# Minibinder mutations against a LuxR family regulator

The target is a LuxR family transcriptional regulator from Bacillota, possibly a single domain of it.

Target sequence: MYVARQISHEKRAGYLFDNLLSHLILTKCVNLMTLPAALGLSPREVDVLRLVGEGFSNEEIGEKLYLSSGTVRNYVSVLLEKLTLRDRTQLAIFYNKHF

Starting binder sequence: SNELMREIERIIEEVRRLIRQRAEAKSHREKRDISIRIMRHIDELEEKALQIKNVDARIRVIPEIPVLLLQFLAVVLANQ

Predicted structure:
């Protein structure tokens, strides 16, 4: 009786683990299949990248995102580093090529 | 560079080997222990892939991770 009860708990624990594992696997797949997540870009970095690709100035981007132009300049610097691109022109080209 | 890419390739092969081991495992404990090791290697692979400096190479490598995850998922679901 006690051994049979323990075996039943192990089976149930195994199903629960596999169900949680399946959910974790699917979540990782979805995240890694999106280009921004695959490139390690935060949502705010994507917003800045998009607006750069659309041709807006740092001041205009700041107005749209409620950020100072200095903060936008810092996001642009982070994007150039993360994507290993030389300058803002390359950033705009990259966005329009891949998005 | 080449060192990072070779390291990434070694981790990918280890994940494939562990997925085969998980598919053959009989006990729930063994399956769980192998699965934890697989997920740790996946996390390491994600970290290393983001260290690839050339963005074109990074874009080519990162999609291999979901492929491994889907192969793993197929094994997990087959045992339900």
């Amino acid at each position: 009786m006690y051994v049979a009860r323990q075996i039943s708990h192990e089976k149930r624990a195994g199903y629960l683990f596999d169900n949680l594992l399946s959910h974790l696997i699917l979540t990782k797949c979805v995240n890694l299949m999106t280009l921004p997540a695959a490139l390690g870009l935060s949502p705010r970095e994507v917003d800045v990248l998009r607006l750069v690709g659309e041709g807006f100035s740092n001041e205009e981007i700041g107005e749209k995102l409620y950020l100072s132009s200095g903060t936008v300049r810092n996001y642009v610097s982070v994007l150039l580093e993360k994507l290993t691109l030389r300058d803002r022109t390359q950033l705009a080209i990259f966005y329009n090529k891949h998005f | 560079s080449n060192e990072l890419m070779r390291e990434i390739e070694r981790i990918i092969e280890e994940v494939r080997r562990l997925i085969r081991q998980r598919a053959e495992a009989k006990s729930h404990r063994e399956k769980r222990d192998i699965s934890i090791r697989i997920m740790r290697h996946i996390d390491e692979l994600e970290e290393k892939a983001l260290q690839i400096k050339n963005v074109d190479a990074r874009i080519r490598v990162i999609p291999e991770i979901p492929v491994l995850l889907l192969q793993f998922l197929a094994v997990v679901l087959a045992n339900q």

All structures and outcomes described here are computed predictions, not measurements.

## The hydrophobic face of helix 3

Trial 1 makes Val55Glu and Leu73Phe in the starting binder, and ranks far worse. Val55 originally sits against target Leu83 and Phe94, and Leu73 against target Ser22, Ile25 and Leu26. The variant cannot be placed reliably, so a buried charge at 55 and crowding at 73 are only possible explanations.

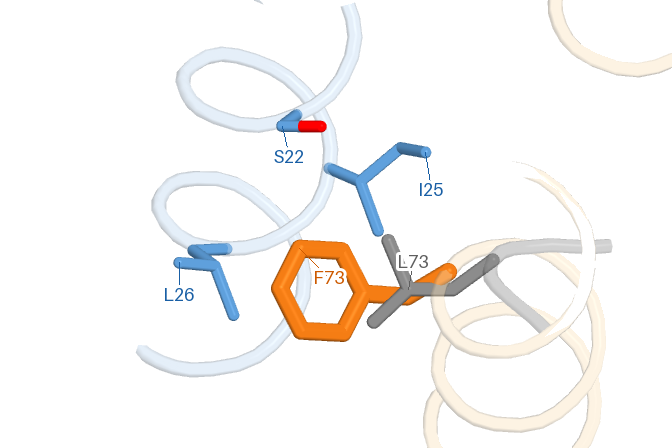
Leu73Phe beside target Ser22, Ile25 and Leu26, with the old side chain gray, the new one orange and target residues blue. In every panel, a dashed line is a polar contact in that particular model; the text follows the consensus of the predictions, so the two can differ.

Trial 2 combines Arg32Met, Leu69Lys and Phe72His, and predicted affinity decreases sharply. In the starting binder, Arg32 rests on target Phe17, Leu69 on target Ile25, Lys28 and Cys29, and Phe72 on target Leu21 and Ile25. No dependable binding mode emerges, plausibly because lysine and histidine are too polar for this greasy surface.

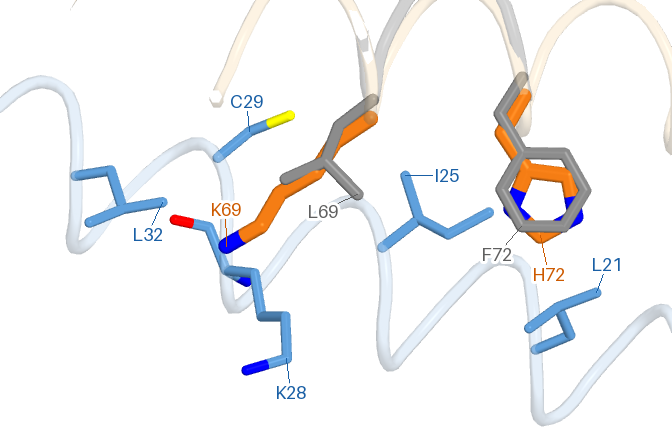
Leu69Lys and Phe72His superimposed on the earlier pose, with target Leu21, Ile25, Lys28, Cys29 and Leu32.

With Ser35Tyr, Ile62Ser and Leu69Asp, trial 3 ranks far worse. Ser35 normally contacts target Phe17 and Ile62 target Ala38, but the variant's placement is uncertain. Burying aspartate where Leu69 meets target Ile25 and Cys29 is probably costly, even near target Lys28.

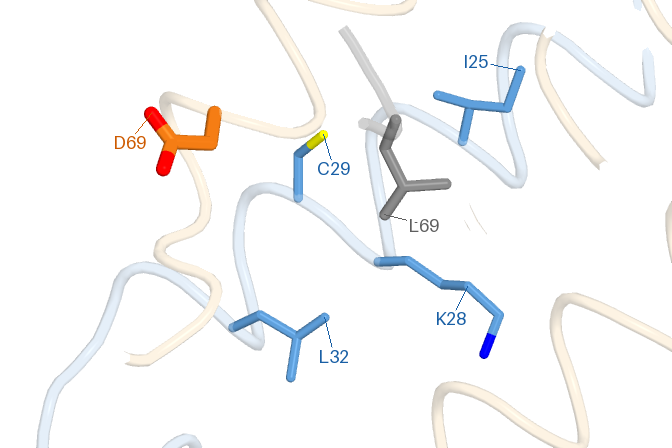
Leu69Asp superimposed on the earlier pose, with target Ile25, Lys28, Cys29 and Leu32.

In trial 4, Lys53Met and Phe72Tyr make the modelled interaction much weaker. The backbone of Lys53, in a binder loop, originally hydrogen-bonds to target Thr84. Tyrosine's hydroxyl may suit target Leu21 and Ile25 poorly, but there is no trustworthy pose to confirm this.

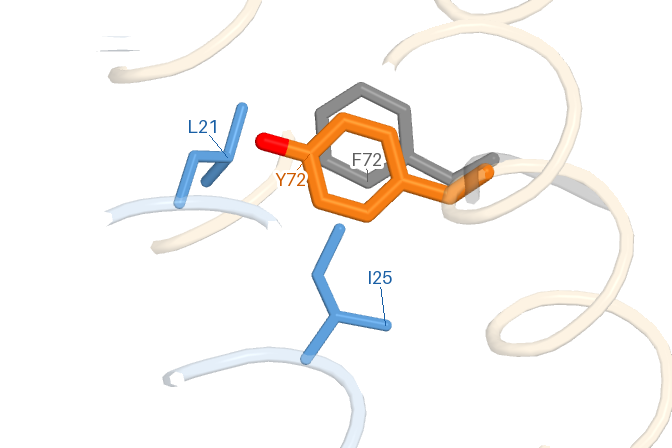
Phe72Tyr superimposed on the earlier pose, with target Leu21 and Ile25.

## The N-terminal turns of helix 3

Trial 5 introduces Val55Ile and Asp56Glu, and predicted affinity increases. Ile55 retains the packing against target Leu83 and Phe94. Whereas Asp56 only grazes target His98, Glu56 hydrogen-bonds to it and forms a salt bridge with target Lys97, although binder Ile59 loses contact with target Leu35. Glutamate's longer reach is a likely contributor, but neither mutation is tested alone. Both are carried forward.

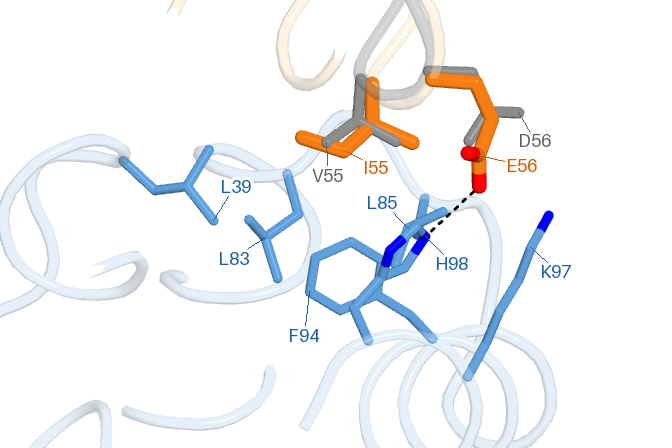
Val55Ile and Asp56Glu among target Leu83, Phe94, Lys97 and His98.

Adding Ile12Met and Pro63Met in trial 6 strengthens the modelled interaction. Position 12, in helix 1, makes no lasting target contact with either side chain. Pro63 makes none either, but Met63 reaches target Met33. Binder Ile36 and Ile59 also gain packing on target Phe17 and Leu35, respectively. The new nonpolar contact may help, as may removing a proline from a helix. This variant becomes the best design so far.

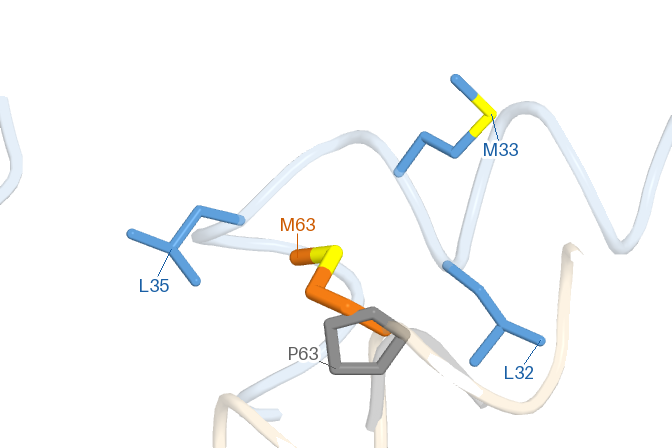
Pro63Met beside target Leu32, Met33 and Leu35.

## The adjoining faces of helices 2 and 3

Trial 7, with Leu50Tyr, Glu56Gln and Phe72Glu, ranks far worse than the best design so far. Position 50 trades packing on target Leu39 for a hydrogen bond to the backbone of target Ala37. Gln56 loses the links to target Lys97 and His98, and Glu72 keeps target Ile25 but not Leu21. Removing a paired charge while placing another on a nonpolar patch could explain the drop.

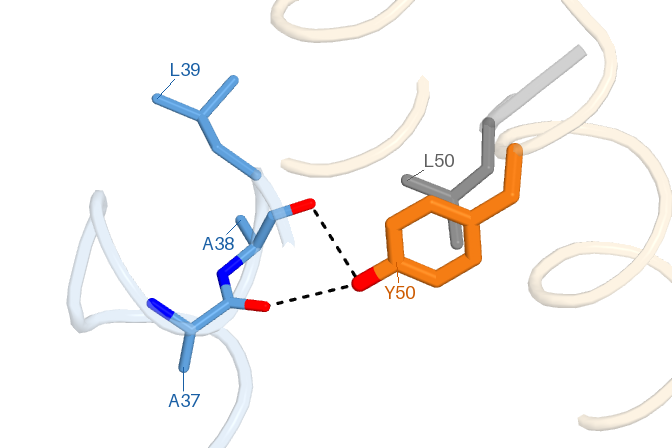
Leu50Tyr beside target Ala37, Ala38 and Leu39.

Arg32Met and Leu69Ile, in trial 8, greatly decrease predicted affinity. Met32 still lies on target Phe17, but Ile69 loses target Ile25, and binder Met63 separates from target Met33. Isoleucine branches nearer the backbone than leucine and may fit this site less well.

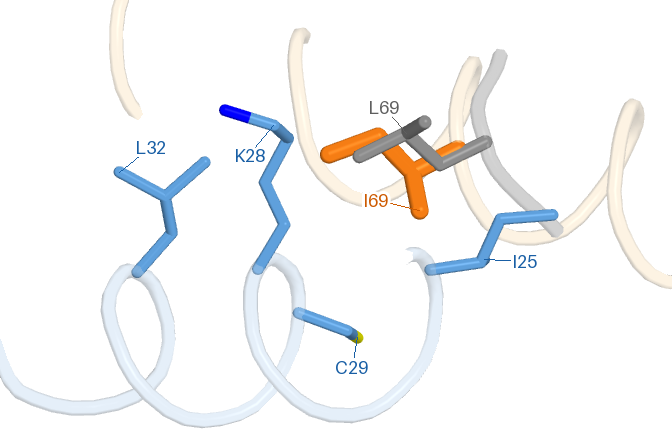
Leu69Ile with target Ile25, Lys28, Cys29 and Leu32.

Trial 9 pairs His28Ser with Glu56Asn and ranks worse. His28 sits against target Gly14, whereas serine only brushes target Glu10 and Gly14. Asn56 keeps the hydrogen bond to target His98 but lacks the salt bridge to target Lys97, again suggesting that a negative charge is useful here.

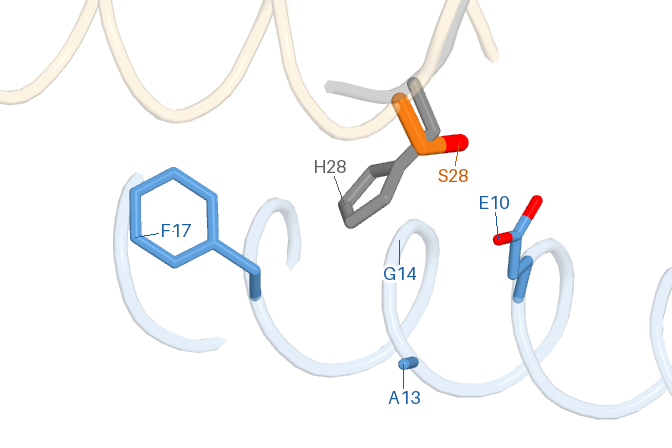
His28Ser near target Glu10, Ala13, Gly14 and Phe17.

In trial 10, Arg17Ser and Leu77Lys leave predicted affinity essentially unchanged. Position 17 has no persistent target contact, and either residue at 77 only skims target Ser22, which probably explains the tolerance. Neither mutation is kept.

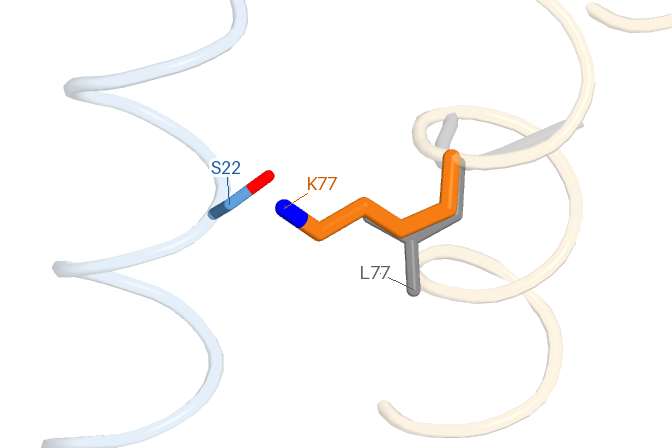
Leu77Lys near target Ser22.

Trial 11 makes Arg32Met and Leu69Trp, and the modelled interaction gets weaker. Both new side chains keep their predecessors' partners, but binder Ile36 loses target Phe17, and binder Met39 loses target Leu24 and Lys28. The bulky indole may displace helix 2. Since trial 8 shares Arg32Met, tryptophan appears less harmful than isoleucine at 69.

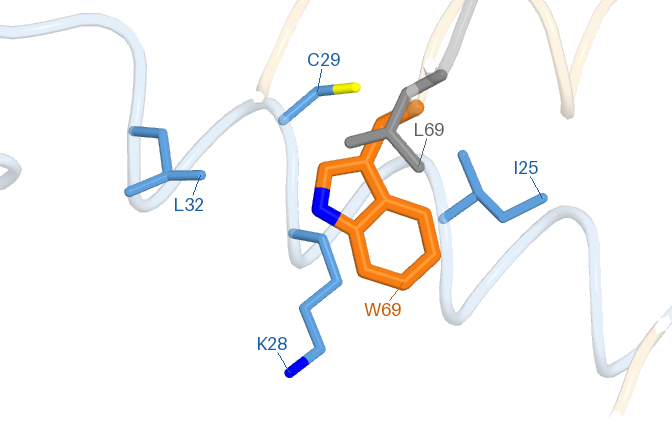
Leu69Trp with target Ile25, Lys28, Cys29 and Leu32.

With Ile59Asn and Leu70Tyr, trial 12 ranks far worse. Ile59 nestles among target Leu35, Phe94 and His98, whereas Asn59 merely grazes target Leu39, and nearby hydrogen bonds to target Thr84 and His98 disappear. Tyr70 preserves the contact with target Cys29, so lost hydrophobic packing at 59 seems the likelier cause.

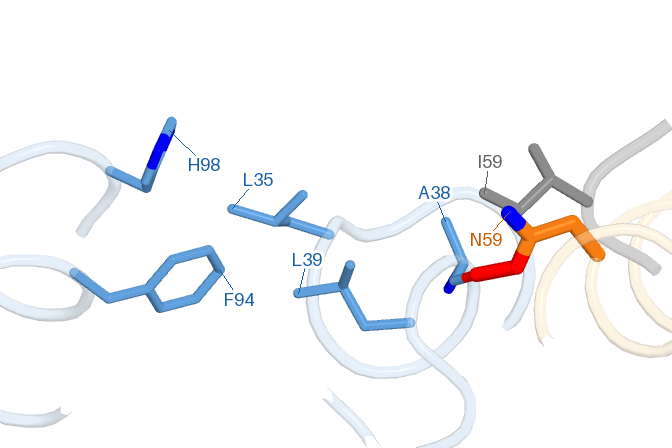
Ile59Asn among target Leu35, Ala38, Leu39, Phe94 and His98.

Trial 13 combines Leu50Gln, Val67Ala and Phe72Leu, and ranks better. Gln50 replaces packing on target Leu39 with a hydrogen bond to the backbone of target Ala38, while position 67 has no stable target contact before or after. Leu72 stays on target Ile25, although both it and binder Val76 lose target Leu21. The hydrogen bond may help, and leucine keeps position 72 nonpolar, unlike histidine, tyrosine or glutamate. The contributions cannot be separated, and all three mutations are carried forward.

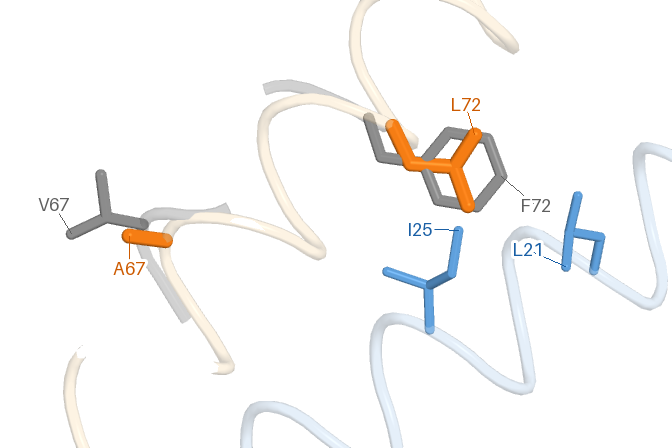
Phe72Leu and Val67Ala, with target Leu21 and Ile25.

## The middle of the interface and its flanks

In trial 14, Arg32Leu and Leu69Ile weaken the modelled interaction greatly. Both positions retain their target partners, so their own contacts do not explain the result. Helix 2 appears to shift: binder Ser35 and Ile36 leave target Phe17, and Ser35 replaces binder Met39 on target Leu21.

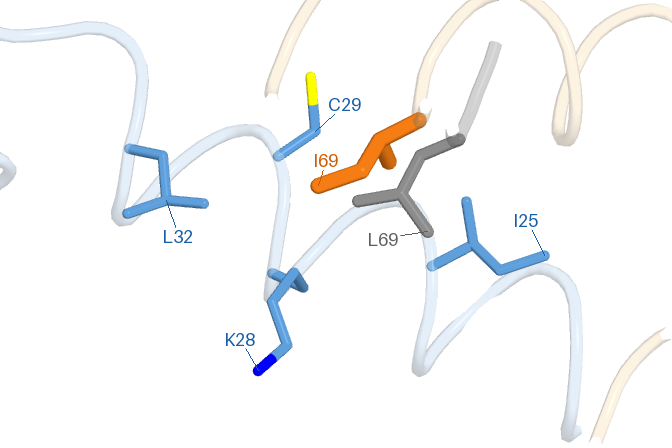
Leu69Ile beside target Ile25, Lys28, Cys29 and Leu32.

Trial 15 introduces Met39Glu and Ile62Met, and predicted affinity decreases steeply. Met39 spans target Leu21, Leu24 and Lys28, whereas glutamate holds no steady contact. Met62 keeps target Ala38 but gives up target Leu32. Both mutations remove nonpolar packing, so either could contribute.

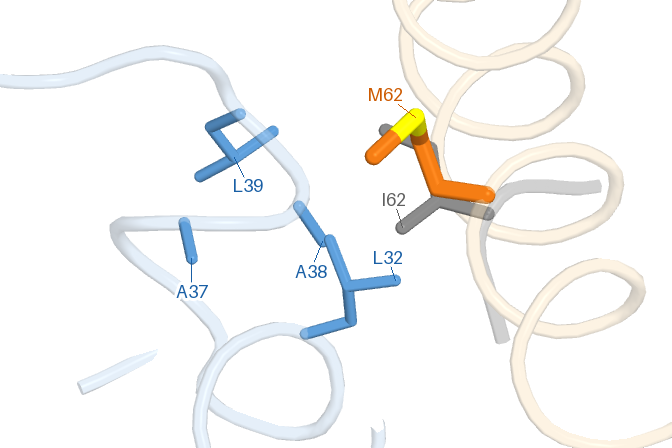
Ile62Met with target Leu32, Ala37, Ala38 and Leu39.

Gln50Leu, Ile59Tyr and Leu73Phe together rank far worse in trial 16. Leu50 cannot make glutamine's hydrogen bond, while Phe73 keeps leucine's partners. Tyr59 contacts target Leu35 and Ala38 but no longer target Phe94 or His98, and binder Glu56 loses its links to target Lys97 and His98. The larger ring at 59 may pry this region apart.

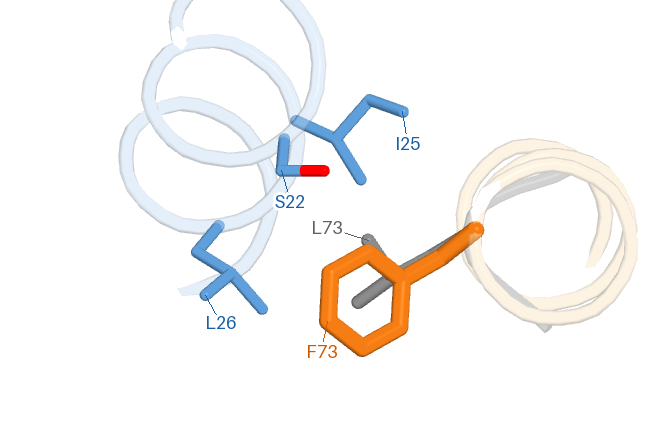
Leu73Phe with target Ser22, Ile25 and Leu26.

Trial 17 makes Leu69Phe and Leu70Ile, and the modelled interaction becomes much weaker. Phe69 adds target Leu32 to the existing contacts, but Ile70 scarcely reaches target Cys29. Binder Glu46 loses target Leu32, and binder Met63 and Pro66 lose target Met33, suggesting that the added contact comes at the expense of neighbouring packing.

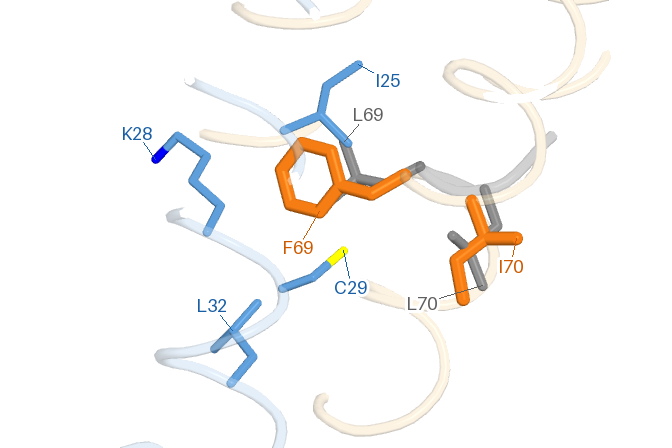
Leu69Phe and Leu70Ile with target Ile25, Lys28, Cys29 and Leu32.

## The whole interface

The best design overall comes from trial 13 and ranks far better than the start, with a confidently predicted interface. It carries Ile12Met, Leu50Gln, Val55Ile, Asp56Glu, Pro63Met, Val67Ala and Phe72Leu.

Final binder sequence: SNELMREIERIMEEVRRLIRQRAEAKSHREKRDISIRIMRHIDELEEKAQQIKNIEARIRVIMEIPALLLQLLAVVLANQ

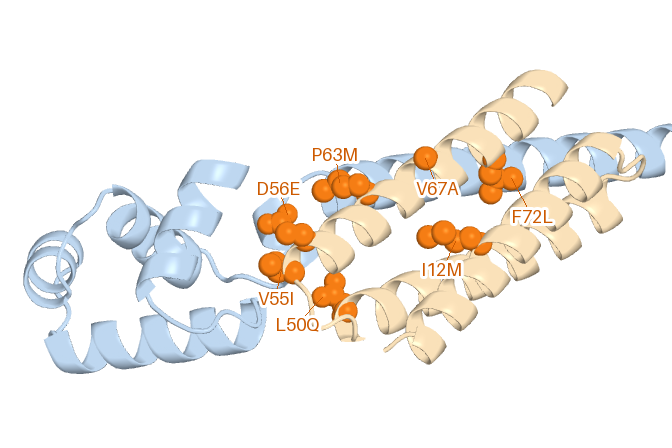
The final complex, with the target pale blue, the binder pale orange and side chains that differ from the start as orange spheres.

The predictions favor a largely aliphatic binder face, although every preference here is inferred from mutations made in combination. At its centre, binder leucines 69, 70, 72 and 73 cover the target helix around Ile25 and Cys29, and binder Met39 lies across target Leu21, Leu24 and Lys28. Binder isoleucines 55 and 59 meet the patch around target Phe94, while binder Ile62 and Met63 reach target Leu32 and Met33.

Around this core, the favored polar residues have definite partners: glutamate at 56 for target Lys97 and His98, and glutamine at 50 for the backbone of target Ala38. Salt bridges from binder Arg22 to target Asp18, and from binder Asp43 and Glu46 to target Lys28, persist but are untested.

The predictions argue against charged or polar side chains at binder positions 39, 55, 59, 69 and 72, neutral amides at 56, and aromatic rings at 59, 69 and 73. Shape seems to matter alongside hydrophobicity, since every variant that replaces Leu69 ranks lower, even with isoleucine.